Interviewer: The target is an IclR-ED domain-containing protein from a Deltaproteobacteria bacterium, possibly just one domain of it, and the binder is a nanobody.

Target sequence: MALIDDPTVVASLLTQMEAQLPISAQVTPEVRHMLRARKVLIPAHRRVQIEHVMYAGDEGGIVCGLAFPGSSREAVVISLTHLRIAAAHPLANAIREYQRTRVHKLSQSR

Starting nanobody: QVQLVETGGGSVQAGDSLTLSCAASERISGTYLLGWYRQVPGKEREPVAALITIFGKTNYADSVEGRFTISRDNAKNTMYLRMSSLKPEDTAVYYCAAGRFDHYVSLYDYWGQGTQVTVSS

In silico complex, binder last:
Amino acid sequence: MALIDDPTVVASLLTQMEAQLPISAQVTPEVRHMLRARKVLIPAHRRVQIEHVMYAGDEGGIVCGLAFPGSSREAVVISLTHLRIAAAHPLANAIREYQRTRVHKLSQSR
Amino acid sequence: QVQLVETGGGSVQAGDSLTLSCAASERISGTYLLGWYRQVPGKEREPVAALITIFGKTNYADSVEGRFTISRDNAKNTMYLRMSSLKPEDTAVYYCAAGRFDHYVSLYDYWGQGTQVTVSS
Repeated sequence: MALIDDPTVVASLLTQMEAQLPISAQVTPEVRHMLRARKVLIPAHRRVQIEHVMYAGDEGGIVCGLAFPGSSREAVVISLTHLRIAAAHPLANAIREYQRTRVHKLSQSR
Repeated sequence: QVQLVETGGGSVQAGDSLTLSCAASERISGTYLLGWYRQVPGKEREPVAALITIFGKTNYADSVEGRFTISRDNAKNTMYLRMSSLKPEDTAVYYCAAGRFDHYVSLYDYWGQGTQVTVSS
């Protein structure tokens, strides 16, 4: 069975992300649109906080539990591939490489 | 595809306890989010309690923390909201909700029809 994610990369990245939670992020425009359709509104410049991370296998990849300012009680779980991490964050490069690789693998229909 | 049905609502006095139940038509072990919301007529529906199953975490509205407890029983395919020390301002229609992971996101996409809770002073 072909894997989407490299298990070694995932394990290393999860350990590093867990050590640095919460991590500030923005949702992509695609996800903002989906959230708006369900009346969860995030202004374009507003950041969210990643408070939890876990690996959800090939189907989900690394998934994140979010907190929102002003309505932090709203529960949302979202793929790391649909979050943007600030370039200055220590994990920005590792996260971006994970995201790029996973999106590429998913687009290959395998 | 998950159908949710709330039971256990009713009229009680301030200070009483009440437990709401939410039966699901399909197994809830595959859902990432379980939760309770409430709505007072003329106001928007608000979150009360959430169980973020994939992380094993619970969230509560500030107004109910310490008084309400969300839980589940996977064998019975049911989630619960135990409400204690009830106040008149807890009067509302209570909804259970569930969210499955759908490609990139899990949001509360499945809702019950609601059960009325009325708390008299």

What is the site like?

Designer: It is a largely hydrophobic patch of strands beside a helix, bordered by charged residues. The binder reaches it with all three CDR loops and some framework. Numbering runs sequentially along each chain, with no antibody scheme. All structures and outcomes here are computed, not measured.

Interviewer: Take p.Phe101Pro, in CDR3, where the phenylalanine rests on the target's Gly60 and Val63. Does this candidate gain or lose affinity?

Designer: It loses predicted affinity, and no reliable binding arrangement emerges. Proline removes the aromatic surface and constrains the backbone, either of which could unsettle the loop.

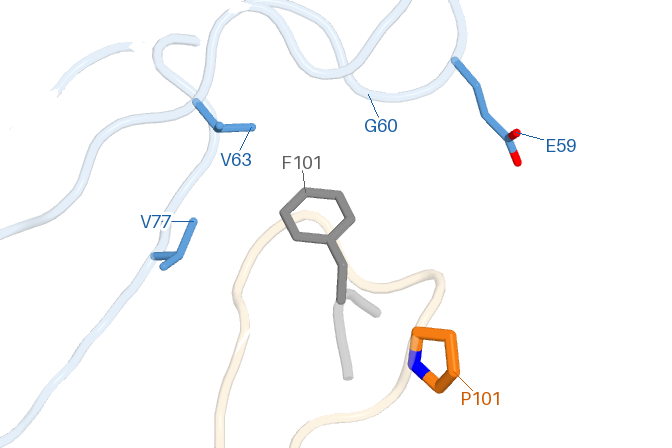
The p.Phe101Pro mutation near target Gly60 and Val63, with the old side chain gray, the new one orange and target residues blue. These views use one predicted model apiece and draw its polar contacts as dashes; the description keeps to bonds found in a majority of the models.

Interviewer: Is p.Phe101Trp, replacing that same ring, an improvement?

Designer: Yes, a predicted improvement, and it becomes the baseline, the design that new mutations build on and are compared with. Tryptophan keeps the old contacts and adds target Glu59, Val77, Ile78 and Ser79. Its broader ring probably covers surface that phenylalanine leaves exposed.

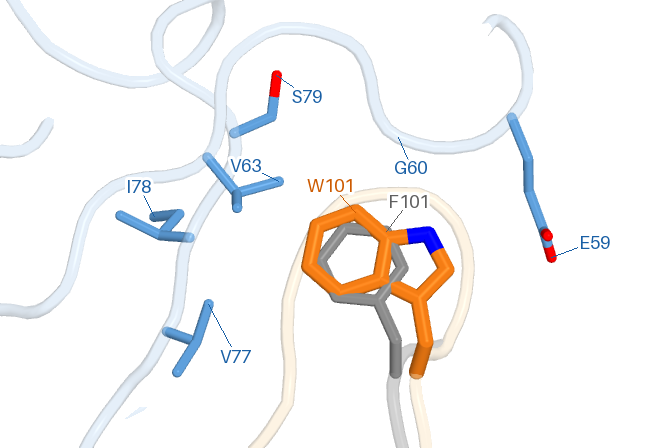
The p.Phe101Trp mutation with target Glu59, Gly60, Val63, Val77, Ile78 and Ser79.

Interviewer: Val105 in CDR3 sits against target Met34 and Ile78. What would you expect from p.Val105Asn?

Designer: Expect much weaker binding. The model finds no convincing placement, probably because a polar amide is poorly satisfied between hydrophobic neighbors.

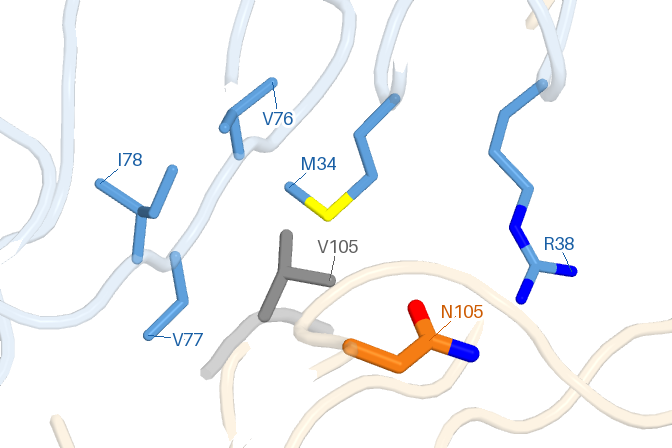
The p.Val105Asn mutation near target Met34 and Ile78.

Interviewer: Tyr104 in CDR3 touches target His82 and makes a backbone hydrogen bond with Ser79. Would p.Tyr104Leu bind any differently?

Designer: Yes, far more weakly in the prediction. Leucine keeps both interactions and reaches target Met34, while binder Asp102 gains a salt bridge to Arg38. But binder Trp101 loses Glu59 and Gly60, so the ring at 104 may help seat the whole loop.

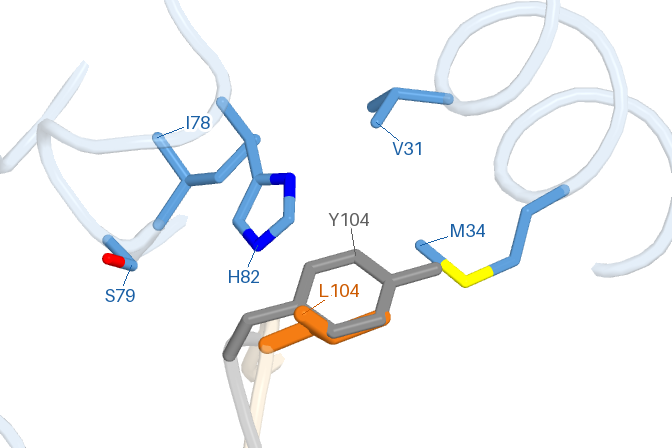
The p.Tyr104Leu mutation with target Met34, Ser79 and His82.

Interviewer: Would p.Tyr104Lys, at that same contact with His82 and Ser79, compromise the hold?

Designer: Yes, the predicted hold weakens. Lysine keeps those interactions and forms a salt bridge with target Glu30. However, binder Asp62 loses its bridge to Arg73, Trp101 loses Glu59, and Val105 loses Met34. An added charge pair apparently cannot replace the ring.

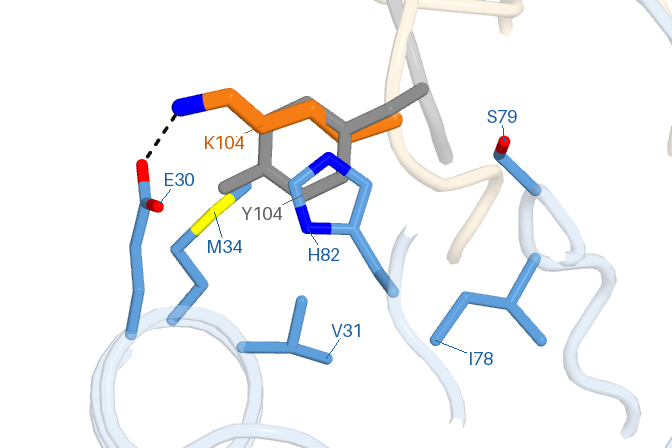
The p.Tyr104Lys mutation with target Glu30, Ser79 and His82.

Interviewer: In CDR1, Tyr32 leans on target Val77. Does p.Tyr32Trp gain or lose affinity?

Designer: It loses a great deal of predicted affinity, leaving no trustworthy model of the complex. The larger ring may simply not fit.

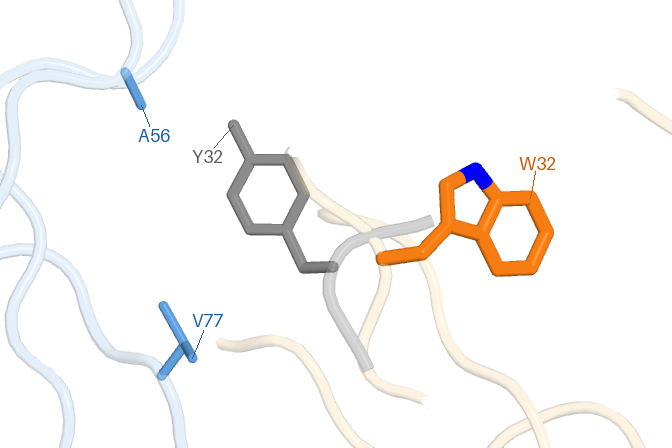
The p.Tyr32Trp mutation with target Ala56 and Val77.

Interviewer: Lys57 in CDR2 lies against target His52. Is p.Lys57Leu an improvement?

Designer: No, it is predicted to be on par, so lysine stays. Leucine makes the same contact, suggesting that the charge matters little here.

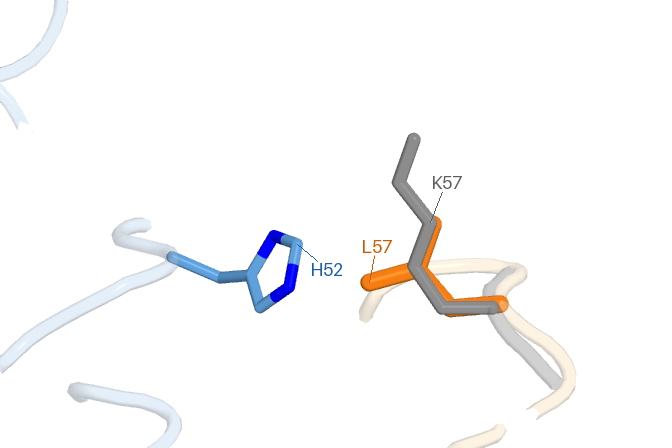
The p.Lys57Leu mutation beside target His52.

Interviewer: Phe55 in CDR2 nestles among target His52, Val53, Met54, Val63, Cys64, Gly65 and Val77. What would you expect from p.Phe55Arg?

Designer: Expect far weaker binding. Arginine only grazes target Glu59, and the binder shifts. Its Leu107 picks up Val40, but Tyr32, Tyr37 and Ile52 lose their respective contacts with Val77, Glu74 and Ala75. Burying a charge in that mostly nonpolar pocket is probably too costly.

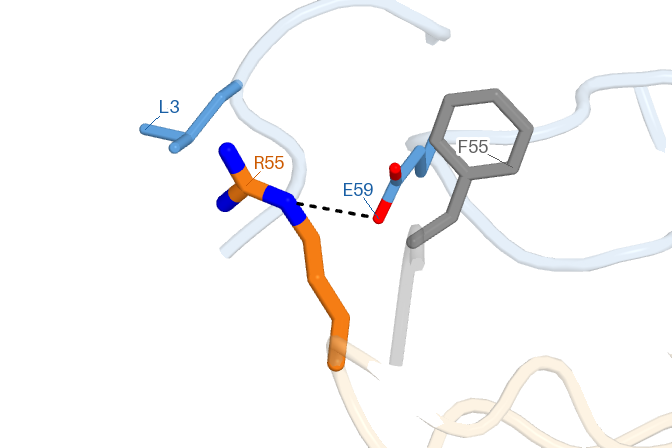
The p.Phe55Arg mutation with target Leu3 and Glu59, the old binder overlaid on the new pose.

Interviewer: Ser106 in CDR3 forms a backbone-to-backbone hydrogen bond with target Val77. Would p.Ser106Phe bind any differently?

Designer: Yes, much more weakly by prediction, with no dependable docking. That bond brings the chains close together, probably leaving little room for a ring.

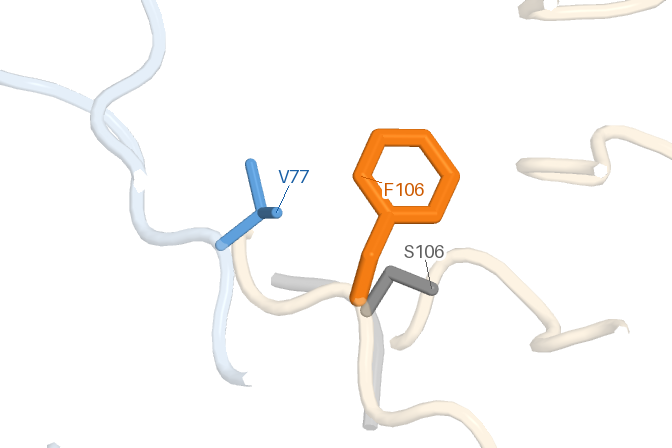
The p.Ser106Phe mutation beside target Val77.

Interviewer: Back to the binder's Tyr104, against target His82 and bonded to Ser79. Would p.Tyr104Trp compromise the hold?

Designer: Unlikely; the predicted hold tightens, and this becomes the baseline. Tryptophan keeps both interactions and adds target Val31, Met34, Leu35 and Ile78, though binder Val105 gives up Met34. The Asp102 bridge to target Arg38 appears too, but it also does with leucine, so broad aromatic packing against the helix is the likelier explanation.

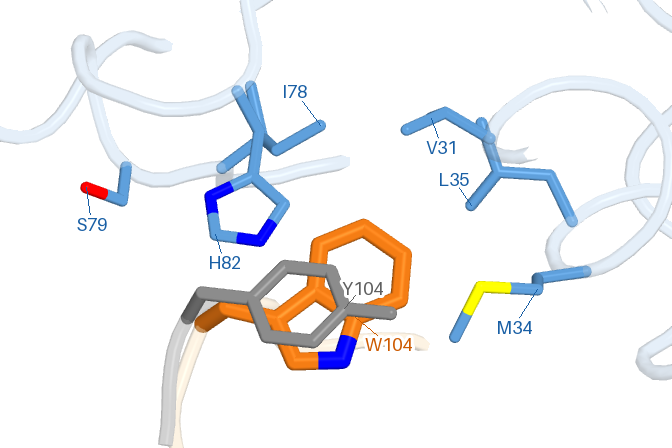
The p.Tyr104Trp mutation with target Val31, Met34, Leu35, Ile78, Ser79 and His82.

Interviewer: Asp102 in CDR3 now pairs with target Arg38. Does p.Asp102Trp gain or lose affinity?

Designer: Neither; predicted affinity is conserved, and aspartate stays. Tryptophan finds no lasting partner, while binder Tyr37 gains packing against Glu74. The salt bridge seems dispensable.

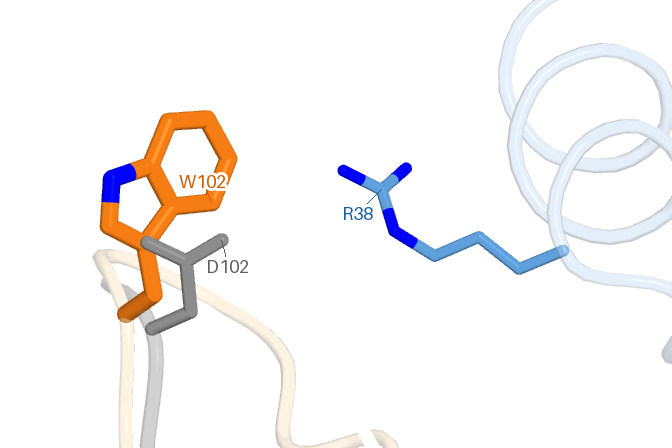
The p.Asp102Trp mutation near target Arg38.

Interviewer: The binder's Ile52, in CDR2, touches target Ala75. Is p.Ile52Phe an improvement?

Designer: Yes, a predicted improvement, and it joins both tryptophans in the baseline. The ring keeps Ala75 and reaches target His52, Gly65 and Val77. Fuller coverage of the strands seems to outweigh binder Tyr37 losing its hydrogen bond to Glu74.

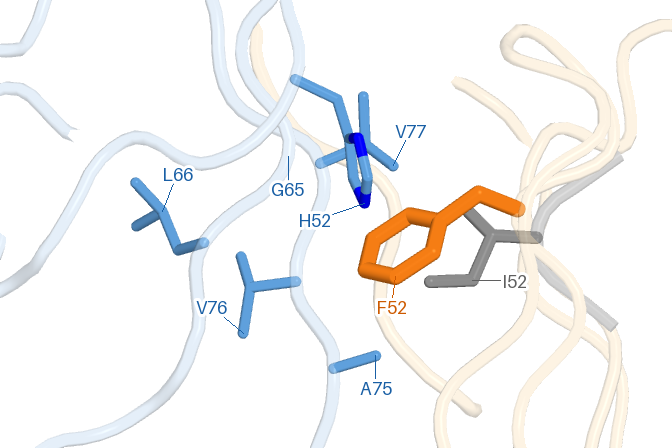
The p.Ile52Phe mutation with target His52, Gly65, Ala75 and Val77.

Interviewer: Tyr108 in CDR3 only brushes target Ala75. What would you expect from p.Tyr108Lys?

Designer: Expect much weaker binding. Lysine skims target Glu74 and Ala75, and binder Ile54 loses Val77. The contacts don't explain so large a drop; perhaps tyrosine supports the loop's shape.

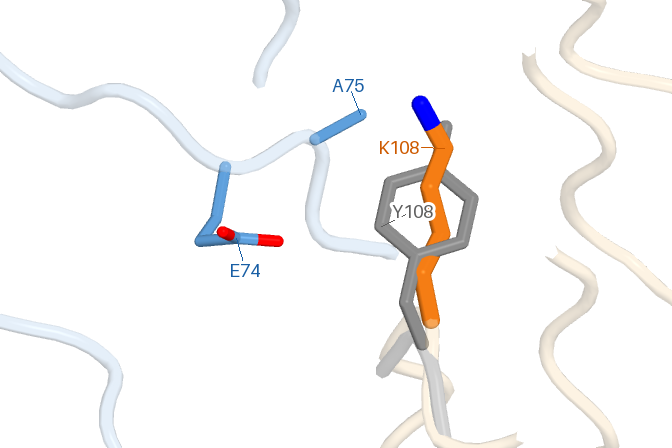
The p.Tyr108Lys mutation with target Glu74 and Ala75.

Interviewer: The binder's Ile54, in CDR2, meets target Met54 and Val77. Would p.Ile54Phe bind any differently?

Designer: Yes, far more weakly in the model. The ring makes no consistent contact, binder Phe55 loses Gly65, and Trp101 loses Ile78 and Ser79. It probably cannot fit isoleucine's space and disturbs its neighbors.

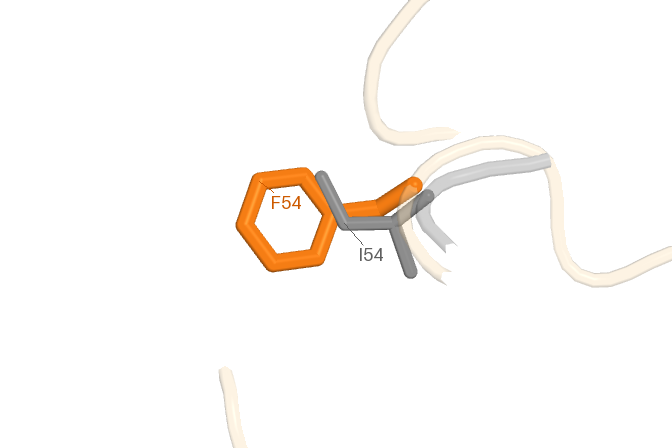
The p.Ile54Phe mutation, with the old binder overlaid on the new pose.

Interviewer: Phe55 still occupies the pocket around target Met54, Val63 and Gly65. Would p.Phe55Ile compromise the hold?

Designer: Yes, severely, the prediction says, and no credible complex forms. Being hydrophobic is apparently not enough, since a short, branched side chain cannot mimic a flat ring.

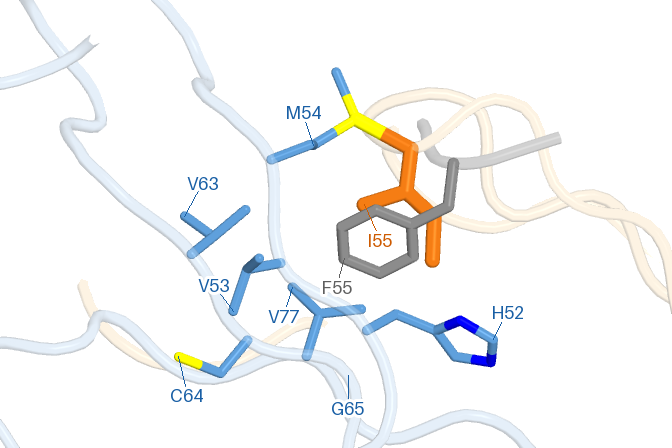
The p.Phe55Ile mutation with target His52, Met54, Val63, Gly65 and Val77.

Interviewer: And p.Phe55Tyr, adding a hydroxyl in that pocket: does it gain or lose affinity?

Designer: It loses predicted affinity heavily. The binder repositions, taking tyrosine to target Ala56, Glu59 and Gly60. Binder Phe52 trades Ala75 for Ala56 and Val63, and Pro47 meets His52, while Tyr32 loses Val77 and Leu33 loses Ala75. The pocket probably offers the hydroxyl neither room nor a partner.

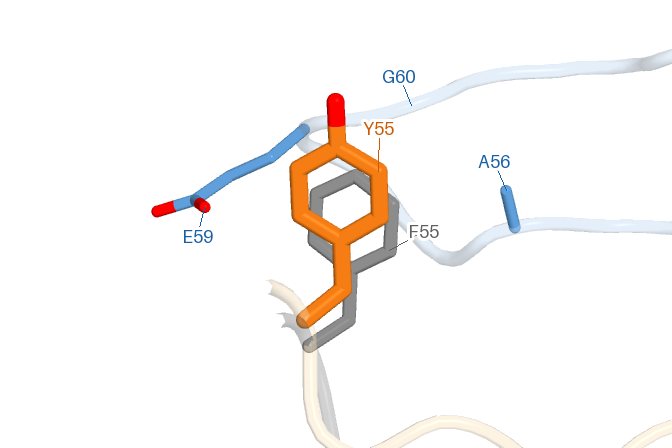
The p.Phe55Tyr mutation with target Ala56, Glu59 and Gly60, the old binder overlaid on the new pose.

Interviewer: On this baseline, binder Val105 contacts only target Ile78. Is p.Val105Asn an improvement here?

Designer: No, it is again a large predicted step backward. Asparagine merely skirts target Met34, Val77 and Ile78. Binder Tyr37 regains its hydrogen bond to Glu74, but Tyr32 and Ile54 lose Val77, and Trp101 loses Ile78. This spot seems to need nonpolar packing in either setting.

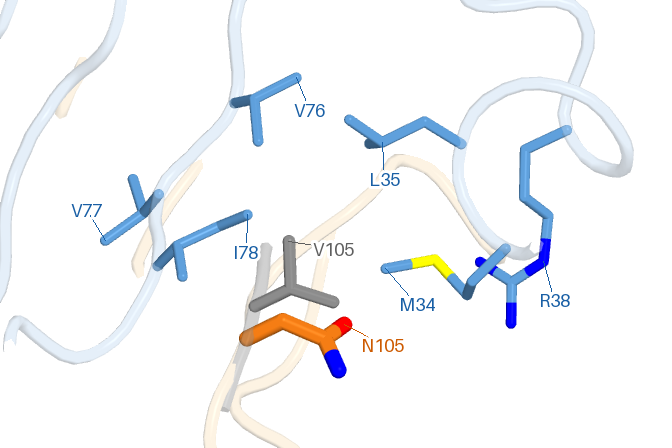
The p.Val105Asn mutation with target Met34, Val77 and Ile78.

Interviewer: Ser106 retains its backbone bond to target Val77. What would you expect from p.Ser106Val?

Designer: Expect far weaker binding, with the binder's position left uncertain. Valine could in principle make the same backbone bond, so, as with phenylalanine, I suspect crowding or the loss of serine's hydroxyl.

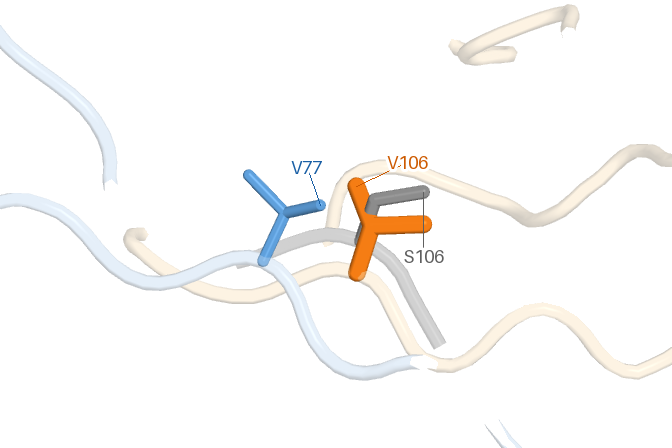
The p.Ser106Val mutation beside target Val77.

Interviewer: Binder Phe52 covers target His52, Gly65, Ala75 and Val77. Would p.Phe52Arg bind any differently?

Designer: Yes, more weakly, as modelled. Arginine keeps His52 and forms a salt bridge with target Glu51, but leaves the others. That charge pair seems worth less than the nonpolar packing it replaces.

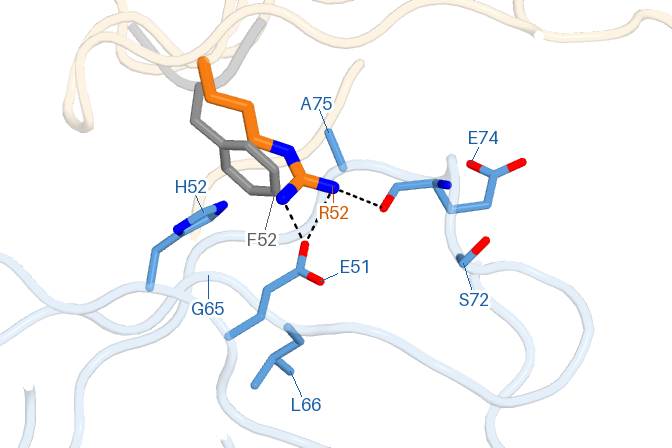
The p.Phe52Arg mutation with target Glu51, His52, Gly65 and Ala75.

Interviewer: Which design comes out best overall?

Designer: The one carrying p.Ile52Phe, p.Phe101Trp and p.Tyr104Trp. It is predicted to bind far better than the start, with a confidently modelled interface.

Final nanobody: QVQLVETGGGSVQAGDSLTLSCAASERISGTYLLGWYRQVPGKEREPVAALFTIFGKTNYADSVEGRFTISRDNAKNTMYLRMSSLKPEDTAVYYCAAGRWDHWVSLYDYWGQGTQVTVSS

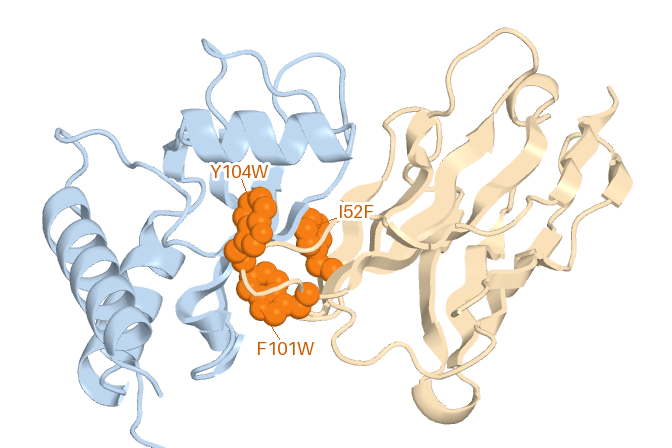
The final complex, with the target pale blue, the binder pale orange and side chains that differ from the start as orange spheres.

Interviewer: So what does this target want from a binder?

Designer: The predictions favor well-fitted aromatic rings: Phe55 in the pocket by target Val63 and Gly65, Phe52 over Ala75 and Val77, Trp101 reaching from Gly60 to Ser79, and Trp104 against the helix at Met34. Around them, they favor keeping the binder's Tyr32 and Tyr108, compact hydrophobic Ile54 and Val105, and small Ser106, along with the backbone bonds from 104 and 106 to target Ser79 and Val77. Binder positions 57 and 102 each tolerate the one substitution considered.

They argue against extra bulk at binder positions 32, 54 and 106, proline at 101, a polar group at 105, and even a near match for phenylalanine at 55. They also disfavor trading aromatic packing at 52 or 104 for a salt bridge.